User: How does a small protein grip a surface that mixes greasy side chains, exposed backbone and charged groups, when covering a charge means stripping away its water? The target is a VapC family toxin from a type II toxin-antitoxin system in Nostocaceae.

Target: MEWLVQFQGQIVGLDTAPLIYFIEENPNYLDVTDAFFEAMFSGEFSVVTSVLTITEVLVYPLRQGNTVLAQQYRDILLNSQGLTTIEVFPDIAENAAQLRGCLKSSLL

Starting minibinder: QISEEAFVRLFLLFFALIDAIRPQVRLDDDDEAVETLDLTDGDETYRETVDVSVEDGVLIIKLPDGTELHYDLDRGIVYIQ

A model of the two together, with the target as the first chain:
């Protein structure tokens, strides 16, 4: 199944892992991440992620003193066409807590 | 084209799914559950009933209006079906 075609004109959420795979060129995910981010940059769909993604991707580069990698992450998260990094407001945080509580009790 | 309401719902559930549950989700089982959420929109709280299931590594949350939020745990993306 053509997994990217279903996203045409949609809004897609992105967690931390695929961004790391793309920027750090993880060989196990290159074909998937290259296709996803190319489509995002060309405007085939809109992507959102959390400001918390910034914290998660910067820990390792900053610990290692790798300022080049840290700047690559900042550039893509803050300056990419097709990607919006969204703040976590209190009502969003409360809704997330509620869902998290329900999901842990249900999913083991 | 996705509506503003669907965008807000995706955005709300994105944070709950991505930040709260990724390390804890078991992908091997076909589990289903019905959950009730007390959602907040500004100062208002309203109750939402959702079906939660896992199918082939995808966490599926089905809202009462038939909207399905899918979290593809392997690819790390969230989308509406």
């Amino acid at each position: 199944m053509e997994w990217l075609v279903q996203f045409q004109g949609q809004i897609v959420g992105l967690d931390t892992a695929p961004l790391i795979y793309f920027i750090e060129e993880n060989p196990n995910y290159l074909d998937v991440t290259d296709a996803f981010f190319e489509a995002m940059f060309s405007g085939e769909f809109s992507v959102v992620t959390s400001v918390l993604t910034i914290t998660e991707v910067l820990v390792y580069p900053l610990r290692q003193g790798n300022t080049v990698l840290a700047q690559q992450y900042r550039d893509i998260l803050l300056n990419s066409q097709g990607l919006t990094t969204i703040e976590v407001f209190p009502d969003i945080a409360e809704n997330a807590a509620q869902l998290r509580g329900c999901l842990k009790s249900s999913l083991l | 084209q996705i509506s503003e309401e669907a965008f807000v719902r995706l955005f709300l559930l994105f944070f709950a799914l991505i930040d709260a549950i990724r390390p804890q989700v078991r992908l091997d089982d076909d589990d289903e559950a019905v959950e009730t959420l007390d959602l907040t929109d500004g100062d208002e709280t309203y109750r939402e009933t959702v079906d939660v299931s896992v199918e082939d590594g995808v966490l599926i949350i089905k809202l009462p209006d038939g909207t399905e939020l899918h979290y593809d745990l392997d690819r790390g993306i969230v989308y509406i079906q």

Expert: The starting design lays its first helix across the target and pairs its fifth strand with the target's backbone. All structures and outcomes here are computed rather than measured, reflecting how a structure prediction model rates each variant's interface. Each variant is compared with the parent, the best design so far.

User: What does Q1L+I18N do? Neither the binder's terminal Q1 nor I18, in its first helix, has a steady target contact.

Expert: The ranking holds level, so the parent stays. N18 hydrogen-bonds to target T16, perhaps only replacing a bond to water, while L1 finds no partner.

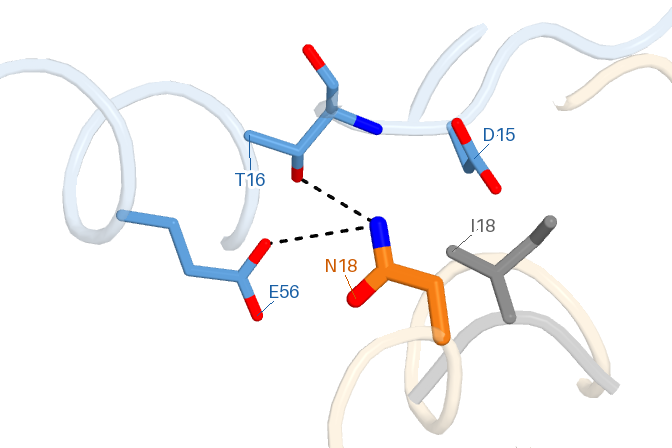
I18N near target D15, T16 and E56, with the old side chain gray, the new one orange and target residues blue. In every panel, a dashed line is a polar contact in that particular model; the text follows the consensus of the predictions, so the two can differ.

User: And F15M+L37Q+T40R? Binder F15, in the first helix, rests on target S50; the other two, in the first strand, make no lasting contact.

Expert: The calculation has no real preference. The binder shifts, placing M15 against target N95 and A96, while Q37 and R40 stay unengaged. New packing on target C102 and L103 may offset contacts lost at L99 and R100.

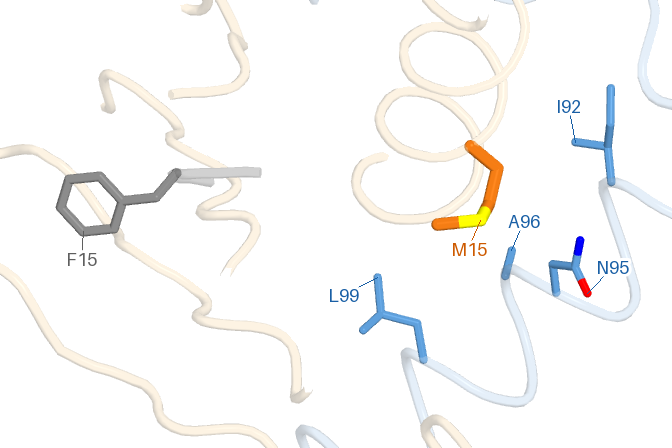
F15M with target I92, N95, A96 and L99, the old binder overlaid on the new pose.

User: What if F15D alone replaces that ring on target S50?

Expert: The prediction is essentially unchanged. The aspartate only grazes target D15 and S50, suggesting the ring contributes little in this parent.

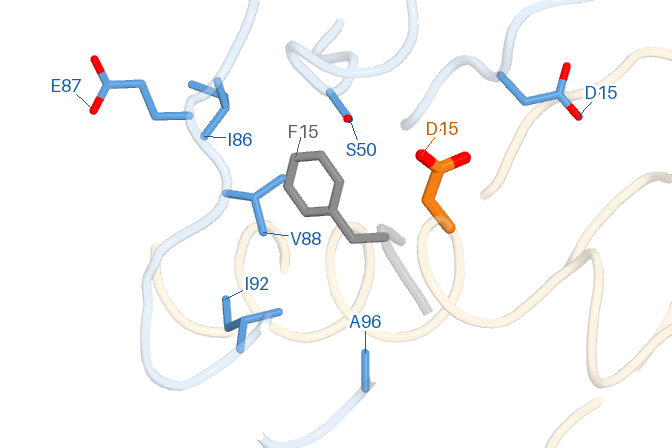
F15D amid target residues including D15, S50 and I92.

User: How about A20L? This helical alanine lies against target R100 and bonds to it through the backbone.

Expert: It ranks about equally. Leucine keeps the packing without the hydrogen bond, and binder F15 picks up target D15, possibly an even trade.

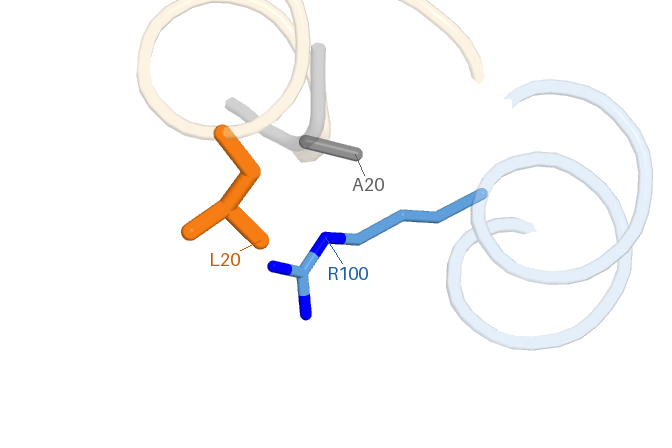
A20L beside target R100.

User: What about V78A? In the fifth strand, binder V78 packs against target G13 and pairs with its backbone.

Expert: The modelled interface improves greatly, making this the parent. Alanine keeps the backbone bond and gives up the packing. In the first helix, V8, F14 and F15 gain contacts with target V48, L99 and D15, respectively. Removing the branched valine may let the binder settle more closely.

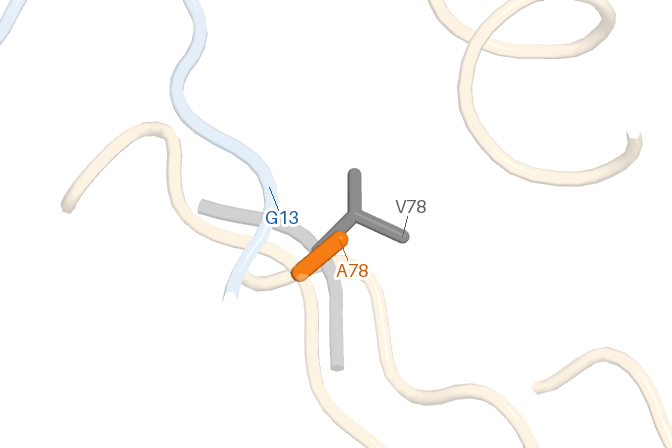
V78A next to target G13.

User: Binder F15 now touches target D15, S50, L52 and T53. How does F15R fare?

Expert: It comes out far behind in the prediction and is dropped. Arginine forms salt bridges with target D15 and E56 and hydrogen bonds with T16 and T53, but the ring's packing on S50, L52 and T53 disappears, as does binder L17's on A96. In this parent, the polar bonds apparently cannot repay those losses.

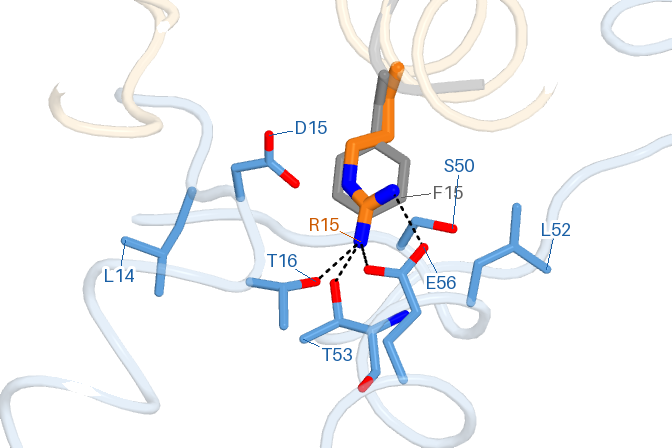
F15R among target D15, T16, S50, L52, T53 and E56.

User: And E4K+R75Q? Binder E4, early in the first helix, rests on target I11, and loop residue R75 on target W3.

Expert: The calculation strongly disfavors the pair. K4 loses steady contact, and Q75 merely brushes target P18 and V32. Packing on target T49 and T53 also goes, and binder D41 approaches the like-charged target D91. Loosened nonpolar contacts could explain it, though neither substitution can be blamed alone.

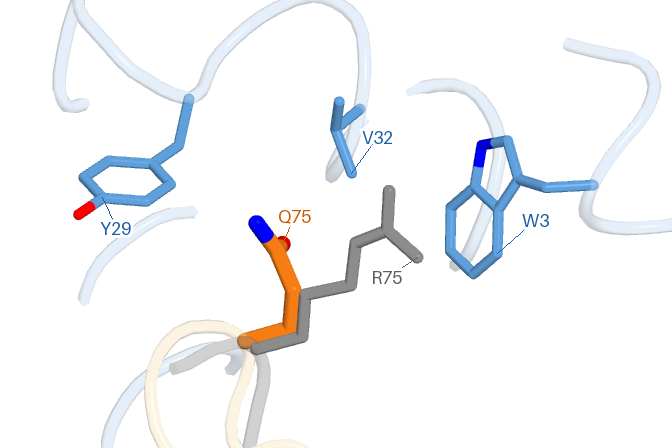
R75Q near target W3, Y29 and V32.

User: What comes of V8I+L17T+E35F? In the binder's first helix, V8 meets target V48 and I86, and L17 meets A96, L99 and R100. First-strand E35 lies on target L99 and L103.

Expert: This ranks better, and all three carry forward. I8 additionally reaches target I11, while T17 and F35 keep their predecessors' partners. Binder D19 also no longer sits close to the like-charged target E56. A ring plausibly suits two leucines better than a carboxylate does, but the credit belongs to the set.

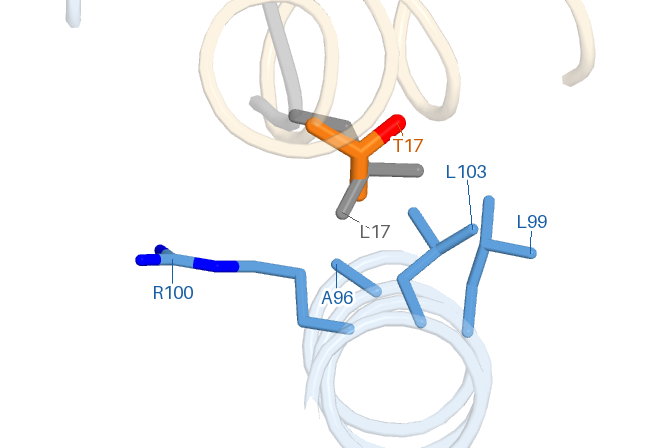
L17T facing target A96, L99, R100 and L103.

User: And P23E+A78F? Binder P23, in the first helix, has no steady contact, and A78 holds the backbone bond to target G13.

Expert: The pair is expected to enhance affinity and becomes the parent. F78 keeps the bond and packs on G13, so small size is not required here. E23 makes no contact, though replacing proline may regularize the helix. Binder A16 and T40 gain backbone bonds to target R100 and N95, while D38 loses its bond to N95. Either substitution could be responsible.

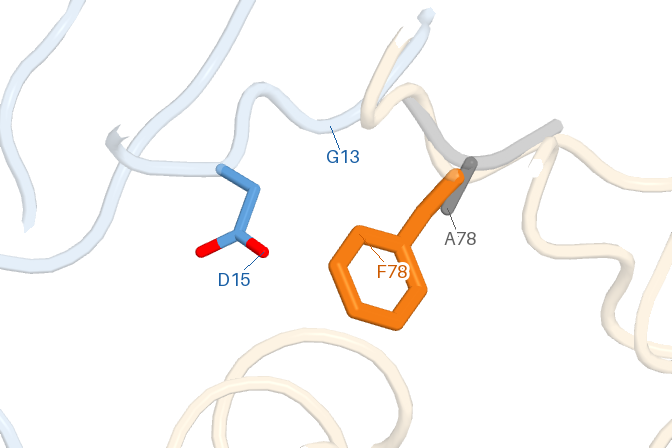
A78F beside target G13 and D15.

User: What does F15R+D31E do in this parent? Binder F15 still covers target D15, S50, L52 and T53, and loop residue D31 has no steady partner.

Expert: It ties in the prediction, and the parent stays. Arginine makes the same salt bridges and hydrogen bonds as before, and E31 remains free. Those contacts don't explain why the earlier penalty is absent.

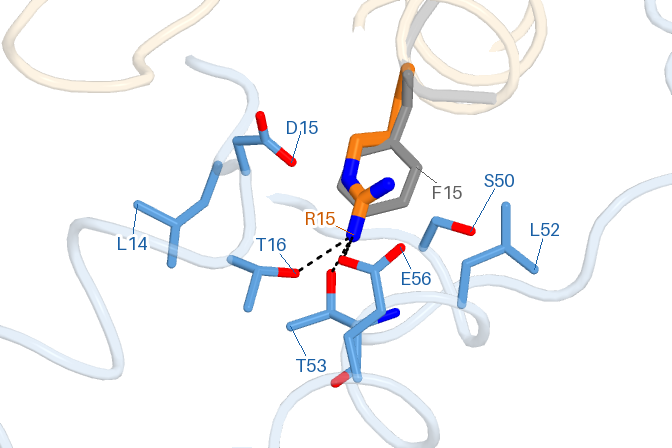
F15R with target D15, T16, T53, E56 and their neighbors.

User: And F15R+G42N, replacing the same ring and a binder loop glycine that skims target D91?

Expert: The modelled interface is about as good as the parent's. R15 repeats its polar network and N42 only skims D91, so the tolerance seems not to require D31E.

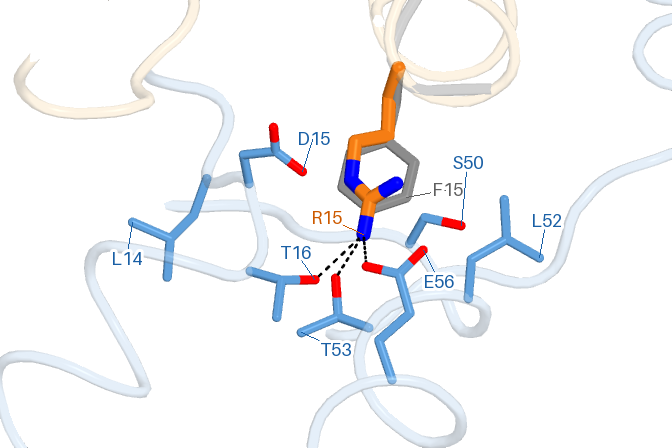
F15R near target D15, S50, T53 and E56.

User: What about Q24R+F78M? Binder Q24, late in the first helix, packs on target L103 and K104 and bonds to the K104 backbone. F78 lies on target G13.

Expert: The ranking hardly moves. R24 retains only L103, and M78 only the backbone bond, so the lost contacts look dispensable. Alanine, phenylalanine and methionine all lack valine's branching next to the backbone, which may be what matters at 78.

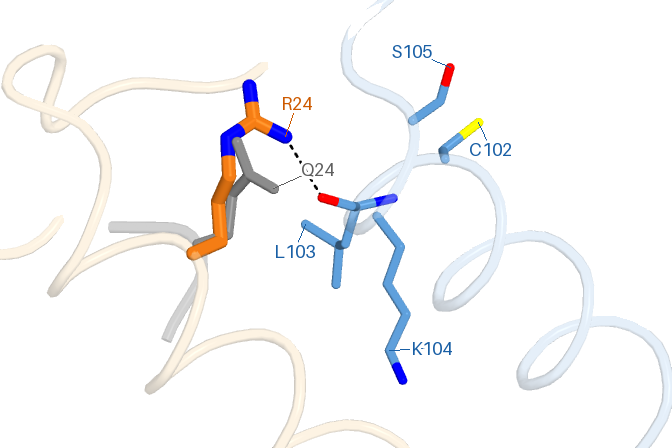
Q24R alongside target C102, L103, K104 and S105.

User: How does I18R+Q24E+D38E do? Binder I18 grazes target D15, Q24 holds L103 and K104, and first-strand D38 brushes N95 and Q98.

Expert: It is neither favored nor disfavored. R18 forms a salt bridge with target D15, E24 adds a bond to the S105 backbone, and E38 bonds through its backbone to N95. Binder A16 and D74 lose their bonds to target R100 and Y29, perhaps cancelling the gains.

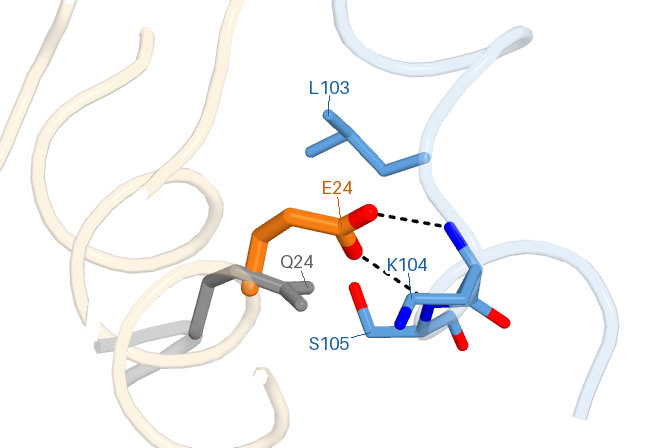
Q24E by target L103, K104 and S105.

User: And F15Q+A20D+R75L? Binder F15 sits in its patch around target S50, A20 on R100, and R75 on W3 and V32.

Expert: The prediction is a draw. Q15 hydrogen-bonds to target D15, S50 and T53, and D20 forms a salt bridge with R100, but binder L12 leaves S50 and A16 loses its bond. L75 covers target W3, P18 and V32, suggesting that position 75 supplies packing more than charge.

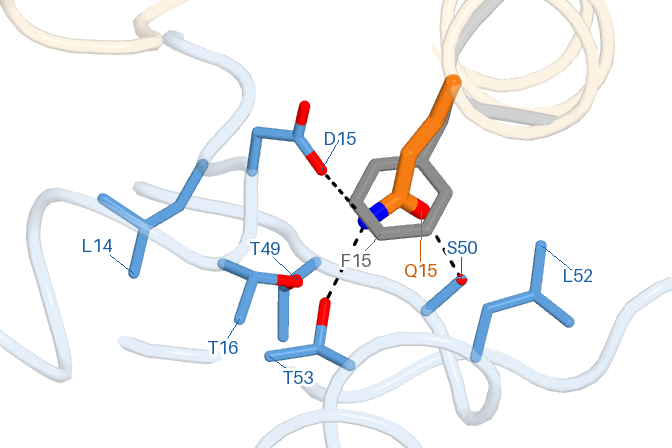
F15Q among target D15, S50, L52 and T53.

User: What about F15R by itself, removing the ring from target D15, S50, L52 and T53?

Expert: It ranks alongside the parent, with arginine again bridging target D15 and E56. The tolerance therefore comes from the newer parent, whose other contacts may make the ring less necessary.

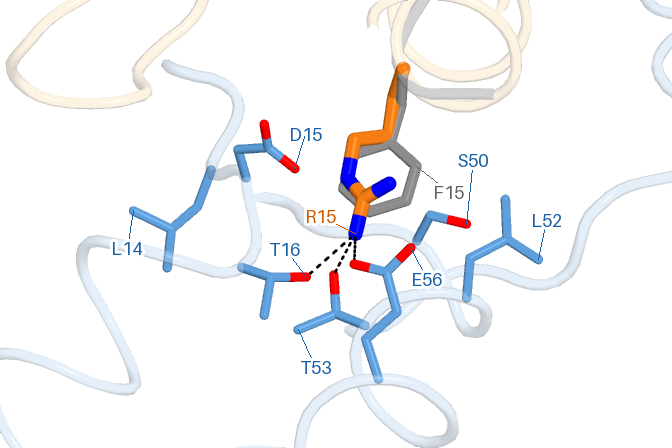
F15R alone, with target D15, T16, T53 and E56.

User: And F35W+Y79F+Q81S? Binder F35 covers target L99 and L103, fifth-strand Y79 rests on target F7, and terminal Q81 grazes target Q6.

Expert: Predicted affinity stays much the same. W35 keeps only L103, and S81 has no steady contact. F79 still meets target F7, so the tyrosine hydroxyl seems unnecessary.

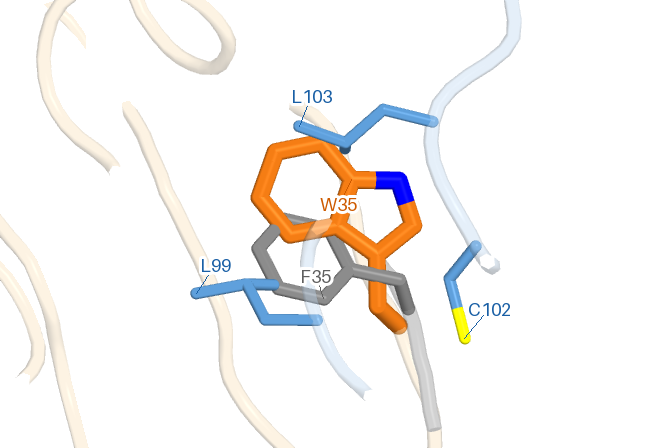
F35W near target L99, C102 and L103.

User: What does T17F+D38E do? Binder T17 sits on target A96 and L99, while D38 lightly touches N95 and Q98.

Expert: The modelled interface deteriorates. F17 extends to target R100 and L103, E38 remains marginal, and the bonds from binder A16 and D74 vanish. Since the earlier D38E variant loses those bonds without penalty, crowding by the ring is a plausible cause, though it is not tested alone.

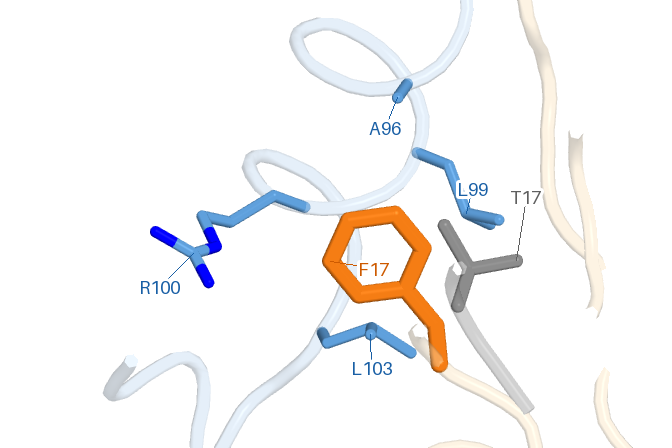
T17F against target A96, L99, R100 and L103.

User: Which design is best overall, and what does this target want?

Expert: The best carries V8I+L17T+P23E+E35F+V78F and ranks far better than the start, with a confidently predicted interface.

Final sequence: QISEEAFIRLFLLFFATIDAIREQVRLDDDDEAVFTLDLTDGDETYRETVDVSVEDGVLIIKLPDGTELHYDLDRGIFYIQ

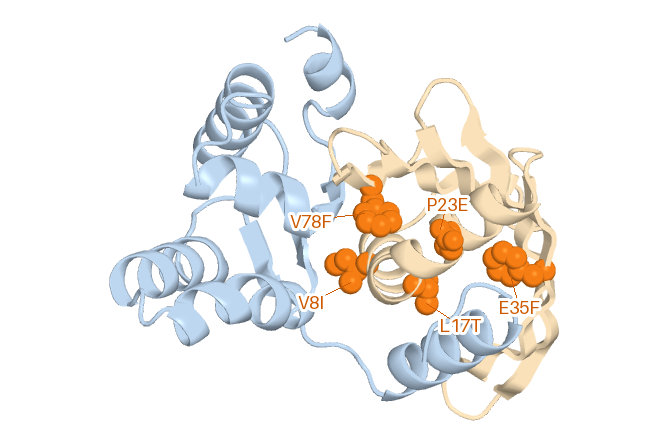
The final complex, with the target pale blue, the binder pale orange and side chains that differ from the start as orange spheres.

The predictions favor a largely nonpolar helix face beside a paired strand. Binder F7, I8, F11 and L12 cover the target's strands around I11, V48 and I86, while binder L13, T17 and F35 gather around target L99. Binder G76 and F78 pair with the backbone of target D15 and G13, and binder I77 and Y79 lie on target F7.

Position 78 appears to prefer alanine, phenylalanine or methionine over valine. Position 75 seems to need a side chain that packs on target W3, and position 17 a modest one. Phenylalanine is the safer choice at 15, since arginine is tolerated only in the later parent. The calculation argues against E4K+R75Q and T17F+D38E, and no variant that adds salt bridges to target D15 or E56, or one from position 20 to R100, comes out ahead.